Biochemist: The target is the YubB ferredoxin-like domain-containing protein from Megasphaera.

Target sequence: MANHVQNVLLVERQATQAVRKYVQRPENLFDFTTILPLSNASLEEKIRCWGTKENAMGAVFHKEDGSFSFQTLNAPPLPVIEQLSKKFPNCTFTLRWADEGGGICGEAAYRNGYEQYSLYPADGTRWQEELYELCWGQPMYIEGVNQPCKN

Starting minibinder: MKKLKKRKLKVVYDDDGSIEEMEYDDDDFIIEYIKSIAKKKGYNRFYVTEDEDGNLILRAIKK

Predicted structure:
């Protein structure tokens, strides 16, 4: 089942220009092959090495906050972000993601090849809904949701 | 009336089952707390749930 995951990568402002130059190719603003090159890779090698089965799709750089957005299939590209953090070891990279249904969502931060933290919300949490809205630019639910907290 | 109470955070440490509880004002506190226990104690992976009152429960995993 092919499922699109929207990813939002926040890059520290002091590094945004250098990271943009490093990751871009003429037809892809966030090209995984600049970070983790794969030669003649099978589907299984891409999943193992990149954490997802295809390169980034629809990559956009947002000047307003220095972030990238791009889509992946079925899973976020956590190994790619980990490797990127090694190339820029004084910068923290924070990836937030949510798939089309919201059931695959999370947040992880990397610095110098080390996962600083990762956070995985369960279905029905406000954290899941906020990640979905950040990633897709719209509320996860149209007519509201049964939320435990009414504050 | 619960005007004197803040939202609660419960952290369950997966390896030994120990539990910490505290109150919090906003999500920035939660992220900073997560960073602190990841750095100091090695718990860097968190699964988030909520109780029926909307209080957060983190299951903290040690890598």
């Amino acid at each position: 089942m092919a499922n699109h995951v929207q990813n939002v990568l926040l890059v520290e402002r002091q590094a945004t220009q250098a990271v943009r130059k490093y990751v871009q190719r003429p037809e892809n603003l966030f090209d995984f092959t600049t970070i983790l090159p794969l030669s003649n890779a099978s589907l299984e090698e891409k999943i193992r090495c990149w954490g997802t089965k295809e390169n980034a799709m629809g990559a956009v750089f947002h000047k307003e906050d220095g972030s990238f957005s791009f889509q992946t299939l079925n899973a976020p590209p956590l190994p790619v972000i980990e490797q990127l953090s090694k190339k820029f070891p004084n910068c923290t990279f924070t990836l937030r993601w949510a798939d089309e249904g919201g059931g695959i969502c999370g947040e992880a931060a990397y610095r110098n090849g080390y996962e600083q933290y990762s956070l995985y919300p369960a279905d029905g949490t406000r954290w899941q809904e906020e990640l979905y809205e950040l990633c897709w630019g719209q509320p996860m639910y149209i007519e509201g949701v049964n939320q435990p907290c009414k504050n | 009336m619960k005007k004197l109470k803040k939202r609660k955070l419960k952290v369950v440490y997966d390896d030994d089952g120990s539990i910490e509880e505290m109150e919090y004002d906003d999500d920035d506190f939660i992220i900073e707390y997560i960073k602190s226990i990841a750095k100091k104690k090695g718990y860097n992976r968190f699964y988030v749930t909520e109780d029926e009152d909307g209080n957060l429960i983190l299951r903290a995993i040690k890598k």

Structural biologist: Every structure and binding effect we discuss is a computational prediction rather than a measurement.

Biochemist: The first candidate makes the binder replacements I30K and L56E. Ile30 in the helix and Leu56 in strand 4 both rest against target Trp127. What happens?

Structural biologist: It is inferior by the score, so the starting design remains the parent. Lys30 still meets Trp127 but sits near the target's positive Arg126, while Glu56 only grazes both. Charges probably suit this aromatic patch poorly, though the two effects can't be separated.

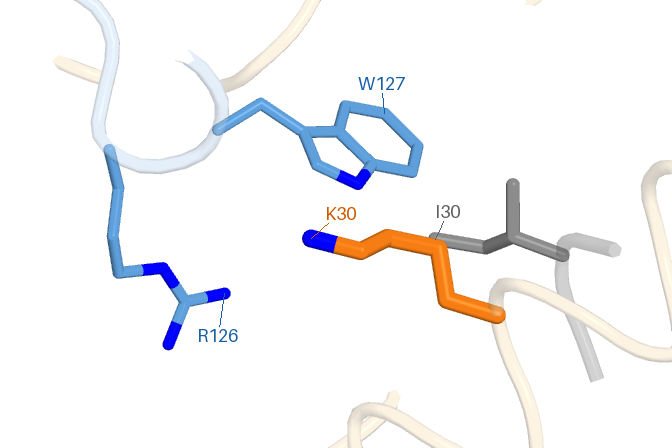
I30K beside target Arg126 and Trp127, with the old side chain gray, the new one orange and target residues blue. The close-ups each come from a single predicted structure, whose polar contacts are dashed; the text goes by what most predictions agree on, which may be fewer bonds.

Biochemist: What about Y47L with E52Q? Binder Tyr47 in strand 3 lies against target Tyr120, and loop residue Glu52 has no lasting contact.

Structural biologist: The score is about level, and the parent stays. Leu47 only brushes Tyr120 and Gln52 remains free, suggesting that the ring at 47 is dispensable.

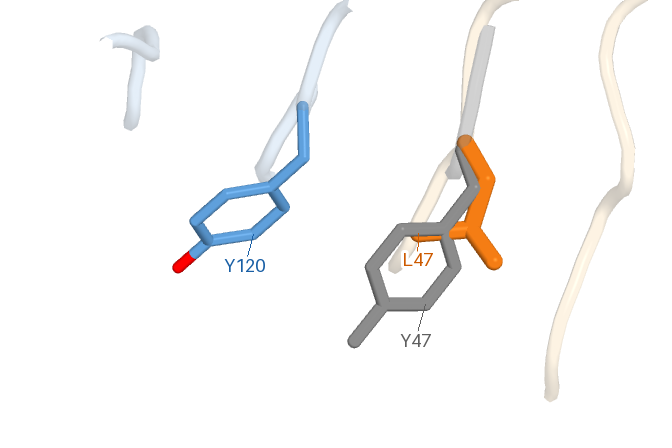
Y47L next to target Tyr120.

Biochemist: R45I and D51Q both alter strand 3, where Arg45 leans on target Tyr120 and Asp51 makes no steady contact. How do they fare?

Structural biologist: That candidate is far inferior by the score. The binder docks differently, with Ile45 against target Leu119 and Trp127. The new hydrophobic side chain may favor another arrangement, but D51Q could also contribute.

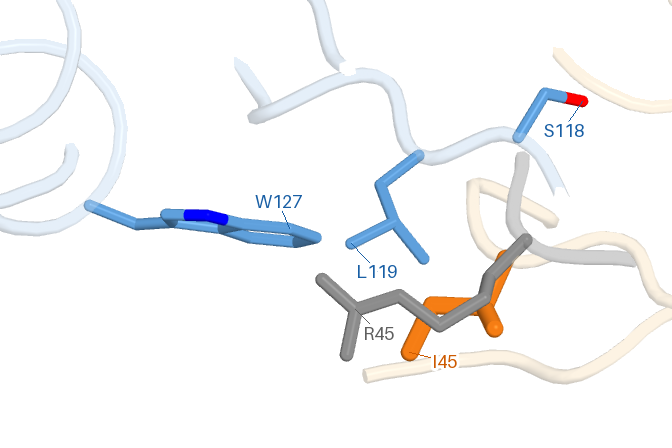
R45I with target Ser118, Leu119 and Trp127, the old binder superimposed on the new pose.

Biochemist: And D26E with Y33L? Neither Asp26 in a binder loop nor Tyr33 in the helix consistently touches the target.

Structural biologist: By the score, the pair is far inferior, and it is dropped. The binder can no longer be placed reliably, which the contacts don't explain.

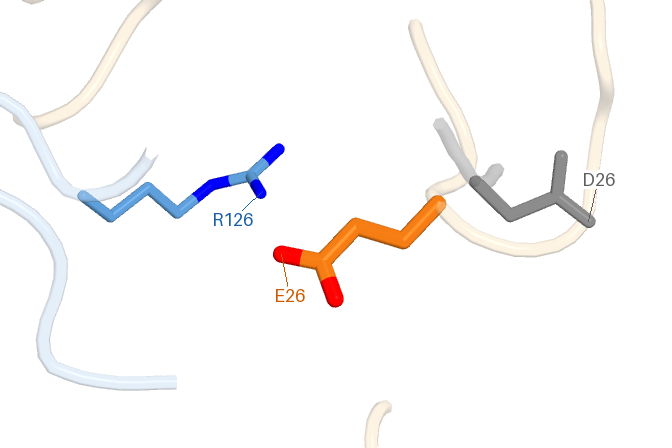
D26E near target Arg126, with the candidate overlaid on the parent's pose.

Biochemist: Binder Ile30 touches target Trp127, and Ile31 touches both Tyr117 and Trp127. What do I30L and I31V do?

Structural biologist: They give a design inferior to the parent by the score. Leu30 keeps its contact, but Val31 loses steady touch with the target. Valine may be too short to bridge those rings, although it isn't tested alone.

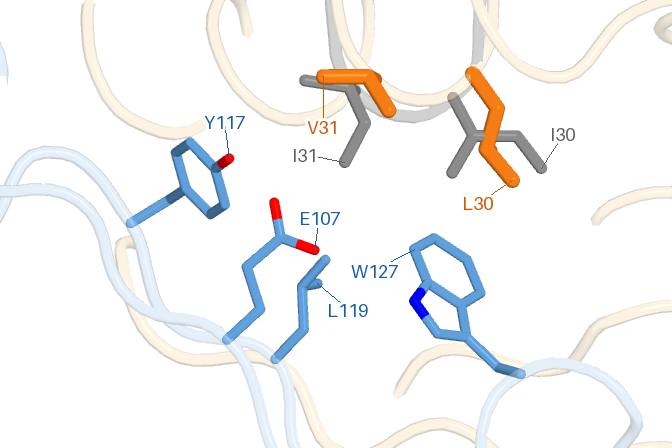
I31V and I30L with target Glu107, Tyr117, Leu119 and Trp127.

Biochemist: Suppose I30L, at that same Trp127 contact, comes with K39G, at a helix position with no regular target partner.

Structural biologist: The result is far inferior by the score, with no dependable binding arrangement predicted. Glycine may destabilize the helix, but I30L has now appeared in two losing candidates and could share responsibility.

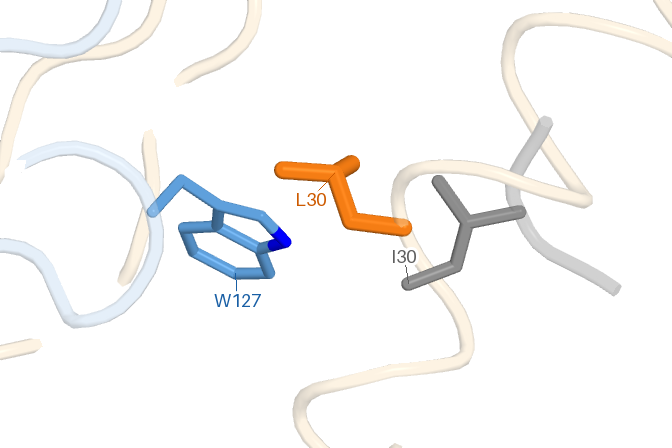
I30L beside target Trp127.

Biochemist: How about I30V and R45Y? In the parent, Ile30 meets target Trp127 and Arg45 meets target Tyr120.

Structural biologist: This candidate is superior by the score and becomes the parent. Val30 and Tyr45 keep the same partners. Tyrosine may offer Tyr120 a better packing surface, or the smaller valine may fit more comfortably against Trp127.

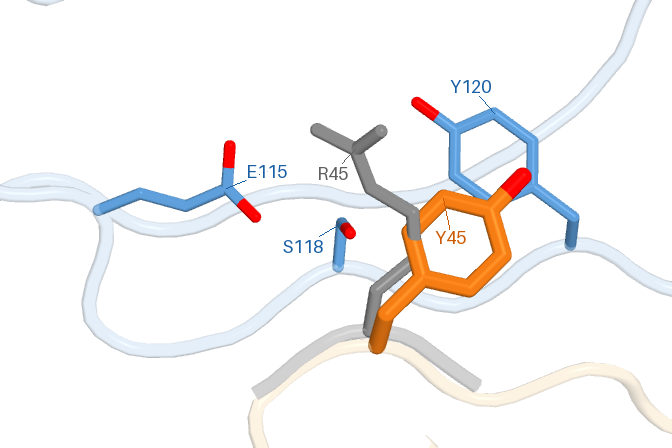
R45Y with target Glu115, Ser118 and Tyr120.

Biochemist: Next come D27F and D53N. Binder Asp27 in the helix forms a salt bridge with target Arg126, touches Trp127 and lies near the like-charged Glu130. Binder Asp53, in a loop, has no stable contact.

Structural biologist: Together they are far inferior by the score and aren't kept. No trustworthy placement emerges, so the contacts can't tell us which replacement is responsible.

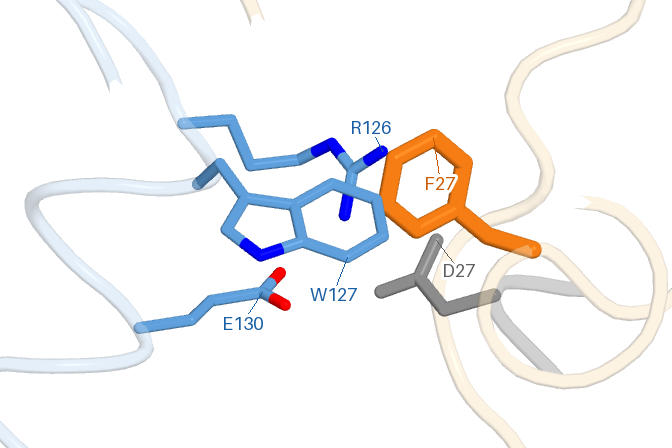
D27F near target Arg126, Trp127 and Glu130, with the candidate overlaid on the parent's pose.

Biochemist: Does S36E alone matter? Ser36 is in the binder's helix, without a steady target partner.

Structural biologist: The score hardly moves, and the parent stands. Glu36 also stays off the target. Elsewhere, binder Ile34 picks up target Leu119, and binder Phe46 takes over from Ile31 against target Tyr117, apparently with little net effect.

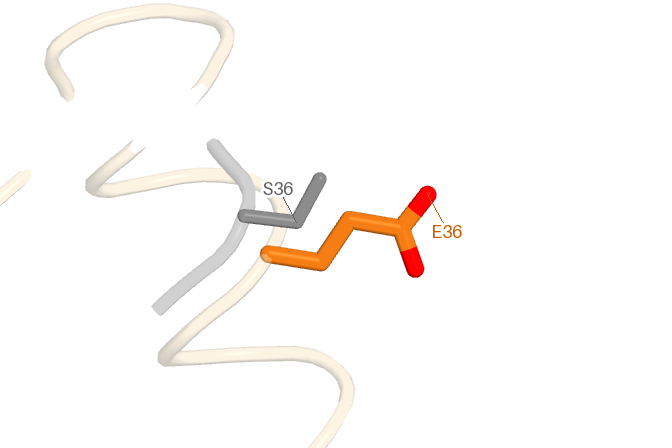
S36E, with no target residue close enough to draw.

Biochemist: What of N44F and E50V in strand 3? Asn44 shares a backbone hydrogen bond with target Ser118. Glu50 rests on target Thr125 and hydrogen-bonds to the backbone of Arg126.

Structural biologist: The candidate comes out far inferior by the score, and its position on the target is uncertain. Valine's side chain cannot make glutamate's hydrogen bond, a plausible cause, though N44F may add to the loss.

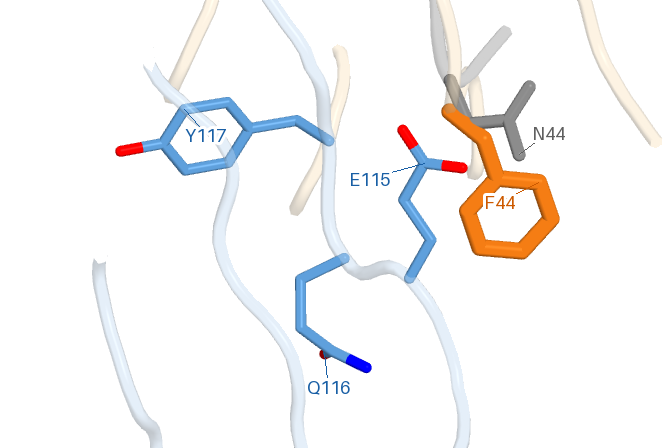
N44F with target Glu115, Gln116 and Tyr117.

Biochemist: Now D27F is paired with Y33L. Again, binder Asp27 sits by target Arg126, Trp127 and Glu130, while Tyr33 has no lasting contact.

Structural biologist: By the score this combination is superior, and both replacements carry forward. Phe27 lies against all three target residues, and Leu33 stays off the interface. Binder Ile34 gains target Leu119 and binder Val48 gains Trp127, while binder Tyr24 loses its bond to Arg126 and Ile31 leaves target Tyr117. Broader packing and less repulsion from Glu130 may outweigh the lost salt bridge. Yet each replacement also occurs in a far inferior candidate, so context evidently matters.

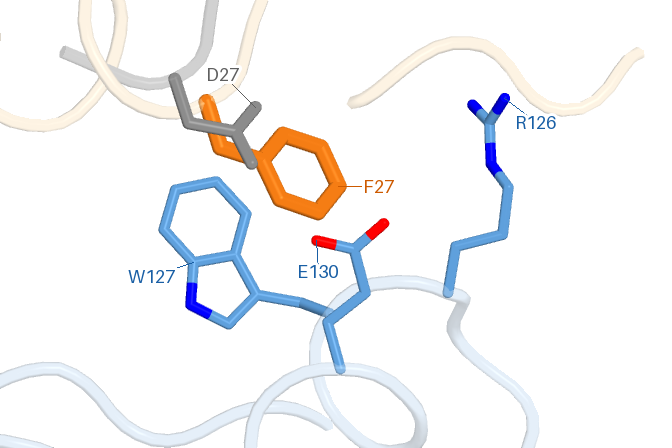
D27F with target Arg126, Trp127 and Glu130.

Biochemist: What follows from A38R and E50S? Helix residue Ala38 skims target Gln116 and Tyr117, and Glu50 still holds Thr125 and the Arg126 backbone.

Structural biologist: A design far inferior by the score. Arg38 lies along Gln116 and bonds to its backbone, but Ser50 loses the Arg126 bond and scarcely reaches Thr125. Serine is probably too short, and the arginine's contacts don't appear to compensate.

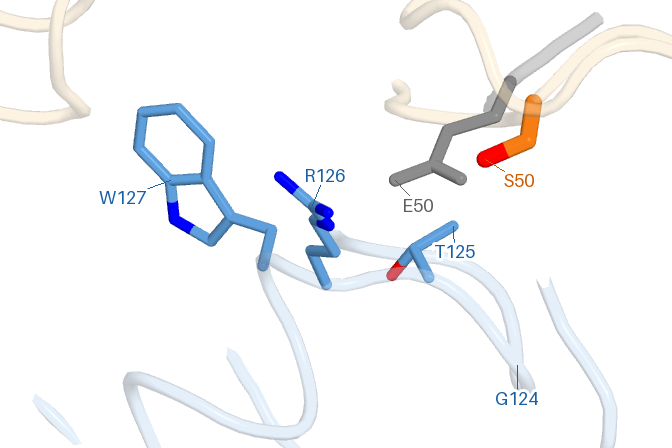
E50S with target Gly124, Thr125, Arg126 and Trp127.

Biochemist: And N44F with T49L? Binder Asn44 pairs with the backbone of target Ser118, and Thr49 lightly touches target Ala122 and Thr125.

Structural biologist: That one is inferior by the score, so the parent is retained. Phe44 keeps the backbone bond and adds contact with target Gln116, while Leu49 remains peripheral. Those contacts don't account for the decline.

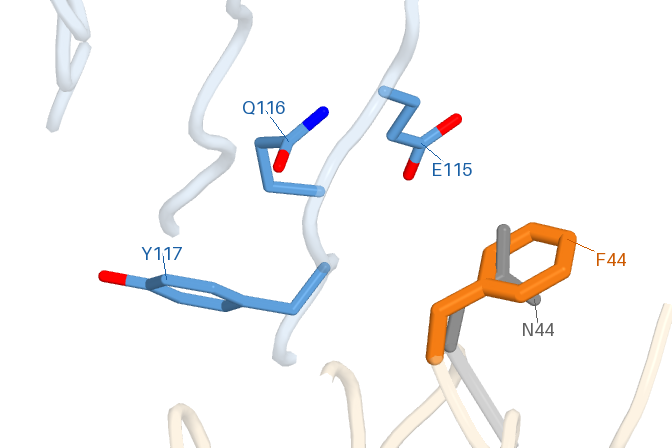
N44F beside target Glu115, Gln116 and Tyr117.

Biochemist: Binder Leu56 sits against target Trp127. How does L56I compare?

Structural biologist: It is roughly equivalent by the score, and Leu56 stays. Isoleucine meets the same ring, so either hydrophobic shape seems acceptable.

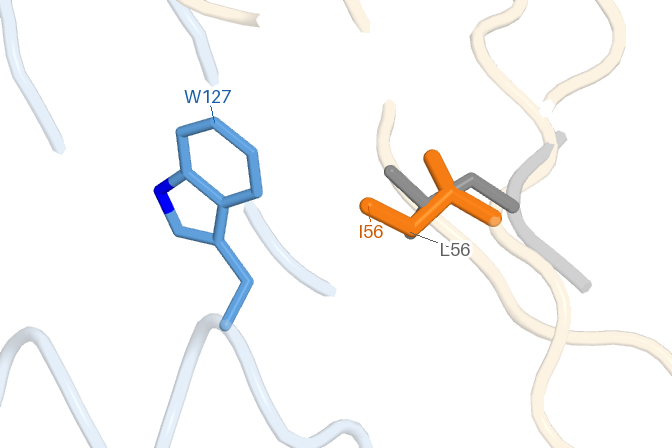
L56I next to target Trp127.

Biochemist: What does Y45P do, given that binder Tyr45 rests on target Tyr120?

Structural biologist: It proves superior by the score and gives us a new parent. Pro45 touches target Ser118 as well as Tyr120. Binder Ile31 and Asn44 gain contact with target Tyr117, and Asn44 now bonds to the Ser118 backbone through its side chain instead of its own backbone. The gain belongs to this single replacement, perhaps because proline's ring holds the strand in a suitable shape.

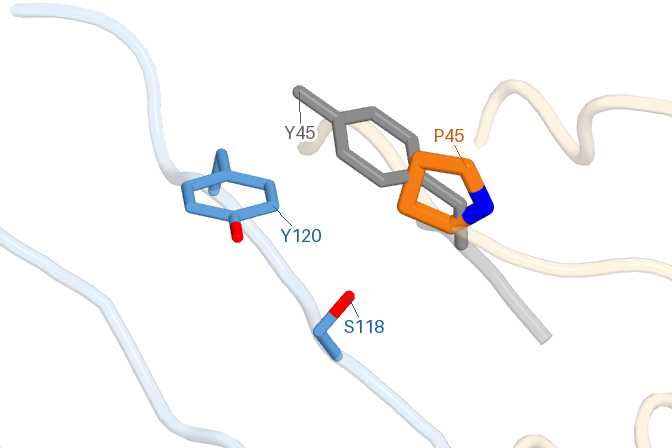
Y45P with target Ser118 and Tyr120.

Biochemist: Consider P45W with V48L. Binder Pro45 contacts target Ser118 and Tyr120. Val48 nestles among target Leu119, Pro121 and Trp127, with backbone bonds to Tyr120 and Ala122.

Structural biologist: Far inferior by the score, this pair is set aside. Trp45 touches only Tyr120, and Leu48 keeps the backbone bonds but loses Pro121. Binder Ile31 and Asn44 also leave Tyr117. Losing proline's constraint, crowding position 48, or both could be the cause.

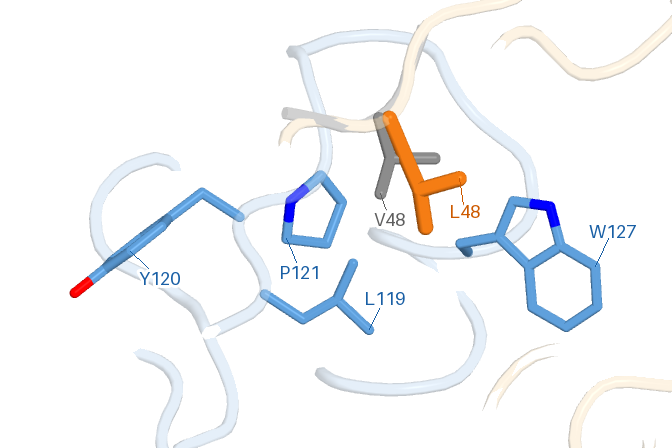
V48L with target Leu119, Tyr120, Pro121 and Trp127.

Biochemist: How about F46Y and E50F? Binder Phe46 touches target Leu119 and makes backbone bonds with Ser118 and Tyr120, while Glu50 engages Thr125 and the Arg126 backbone.

Structural biologist: The candidate is far inferior by the score, leaving the parent in place. There is no reliable model of its interface. Removing glutamate's hydrogen bond is again a likely factor, though the added hydroxyl at 46 might also fit poorly.

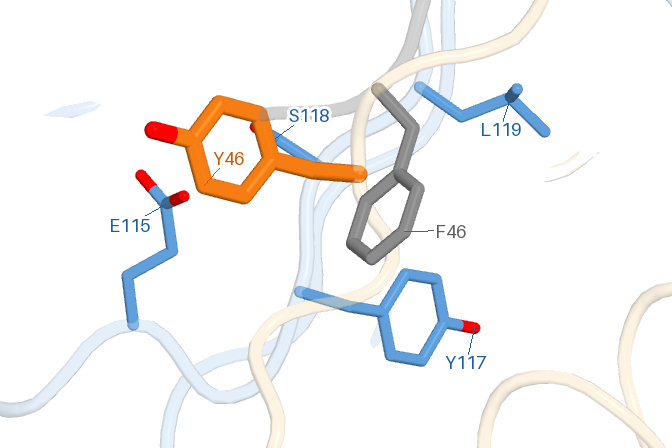
F46Y with target Glu115, Tyr117, Ser118 and Leu119.

Biochemist: Which design is best overall?

Structural biologist: The one carrying D27F, I30V, Y33L and R45P, the last reached by way of tyrosine. It is far superior to the start by the score, and its interface is predicted with confidence.

Final sequence: MKKLKKRKLKVVYDDDGSIEEMEYDDFDFVIELIKSIAKKKGYNPFYVTEDEDGNLILRAIKK

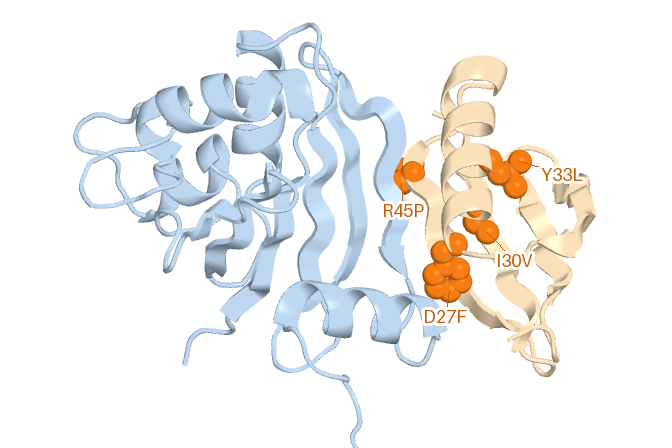
The final complex, with the target pale blue, the binder pale orange and side chains that differ from the start as orange spheres.

Biochemist: So what does this target want from a binder?

Structural biologist: The predictions favor a strand that pairs, through the backbones of binder Phe46 and Val48, with target Ser118, Tyr120 and Ala122. Along it they prefer proline at 45, compact valine at 48, and asparagine at 44, which in the final design also bonds to target Glu115. Glutamate at 50 looks worth keeping for its reach to the Arg126 backbone. Every candidate lacking it is far inferior, although each carries a second replacement.

They also favor hydrophobic cover for target Trp127, Tyr117 and Leu119. The binder supplies it with an aromatic ring at 27, valine at 30, isoleucines at 31 and 34, and leucine or isoleucine at 56. Positions 36, 47 and 52 seem more tolerant.

On the evidence of paired replacements, the predictions argue against charges at 30 and 56, a shorter side chain at 31, glycine in the helix, and tryptophan at 45 with leucine at 48. Even positions off the interface need care, since changing them can undo predicted binding.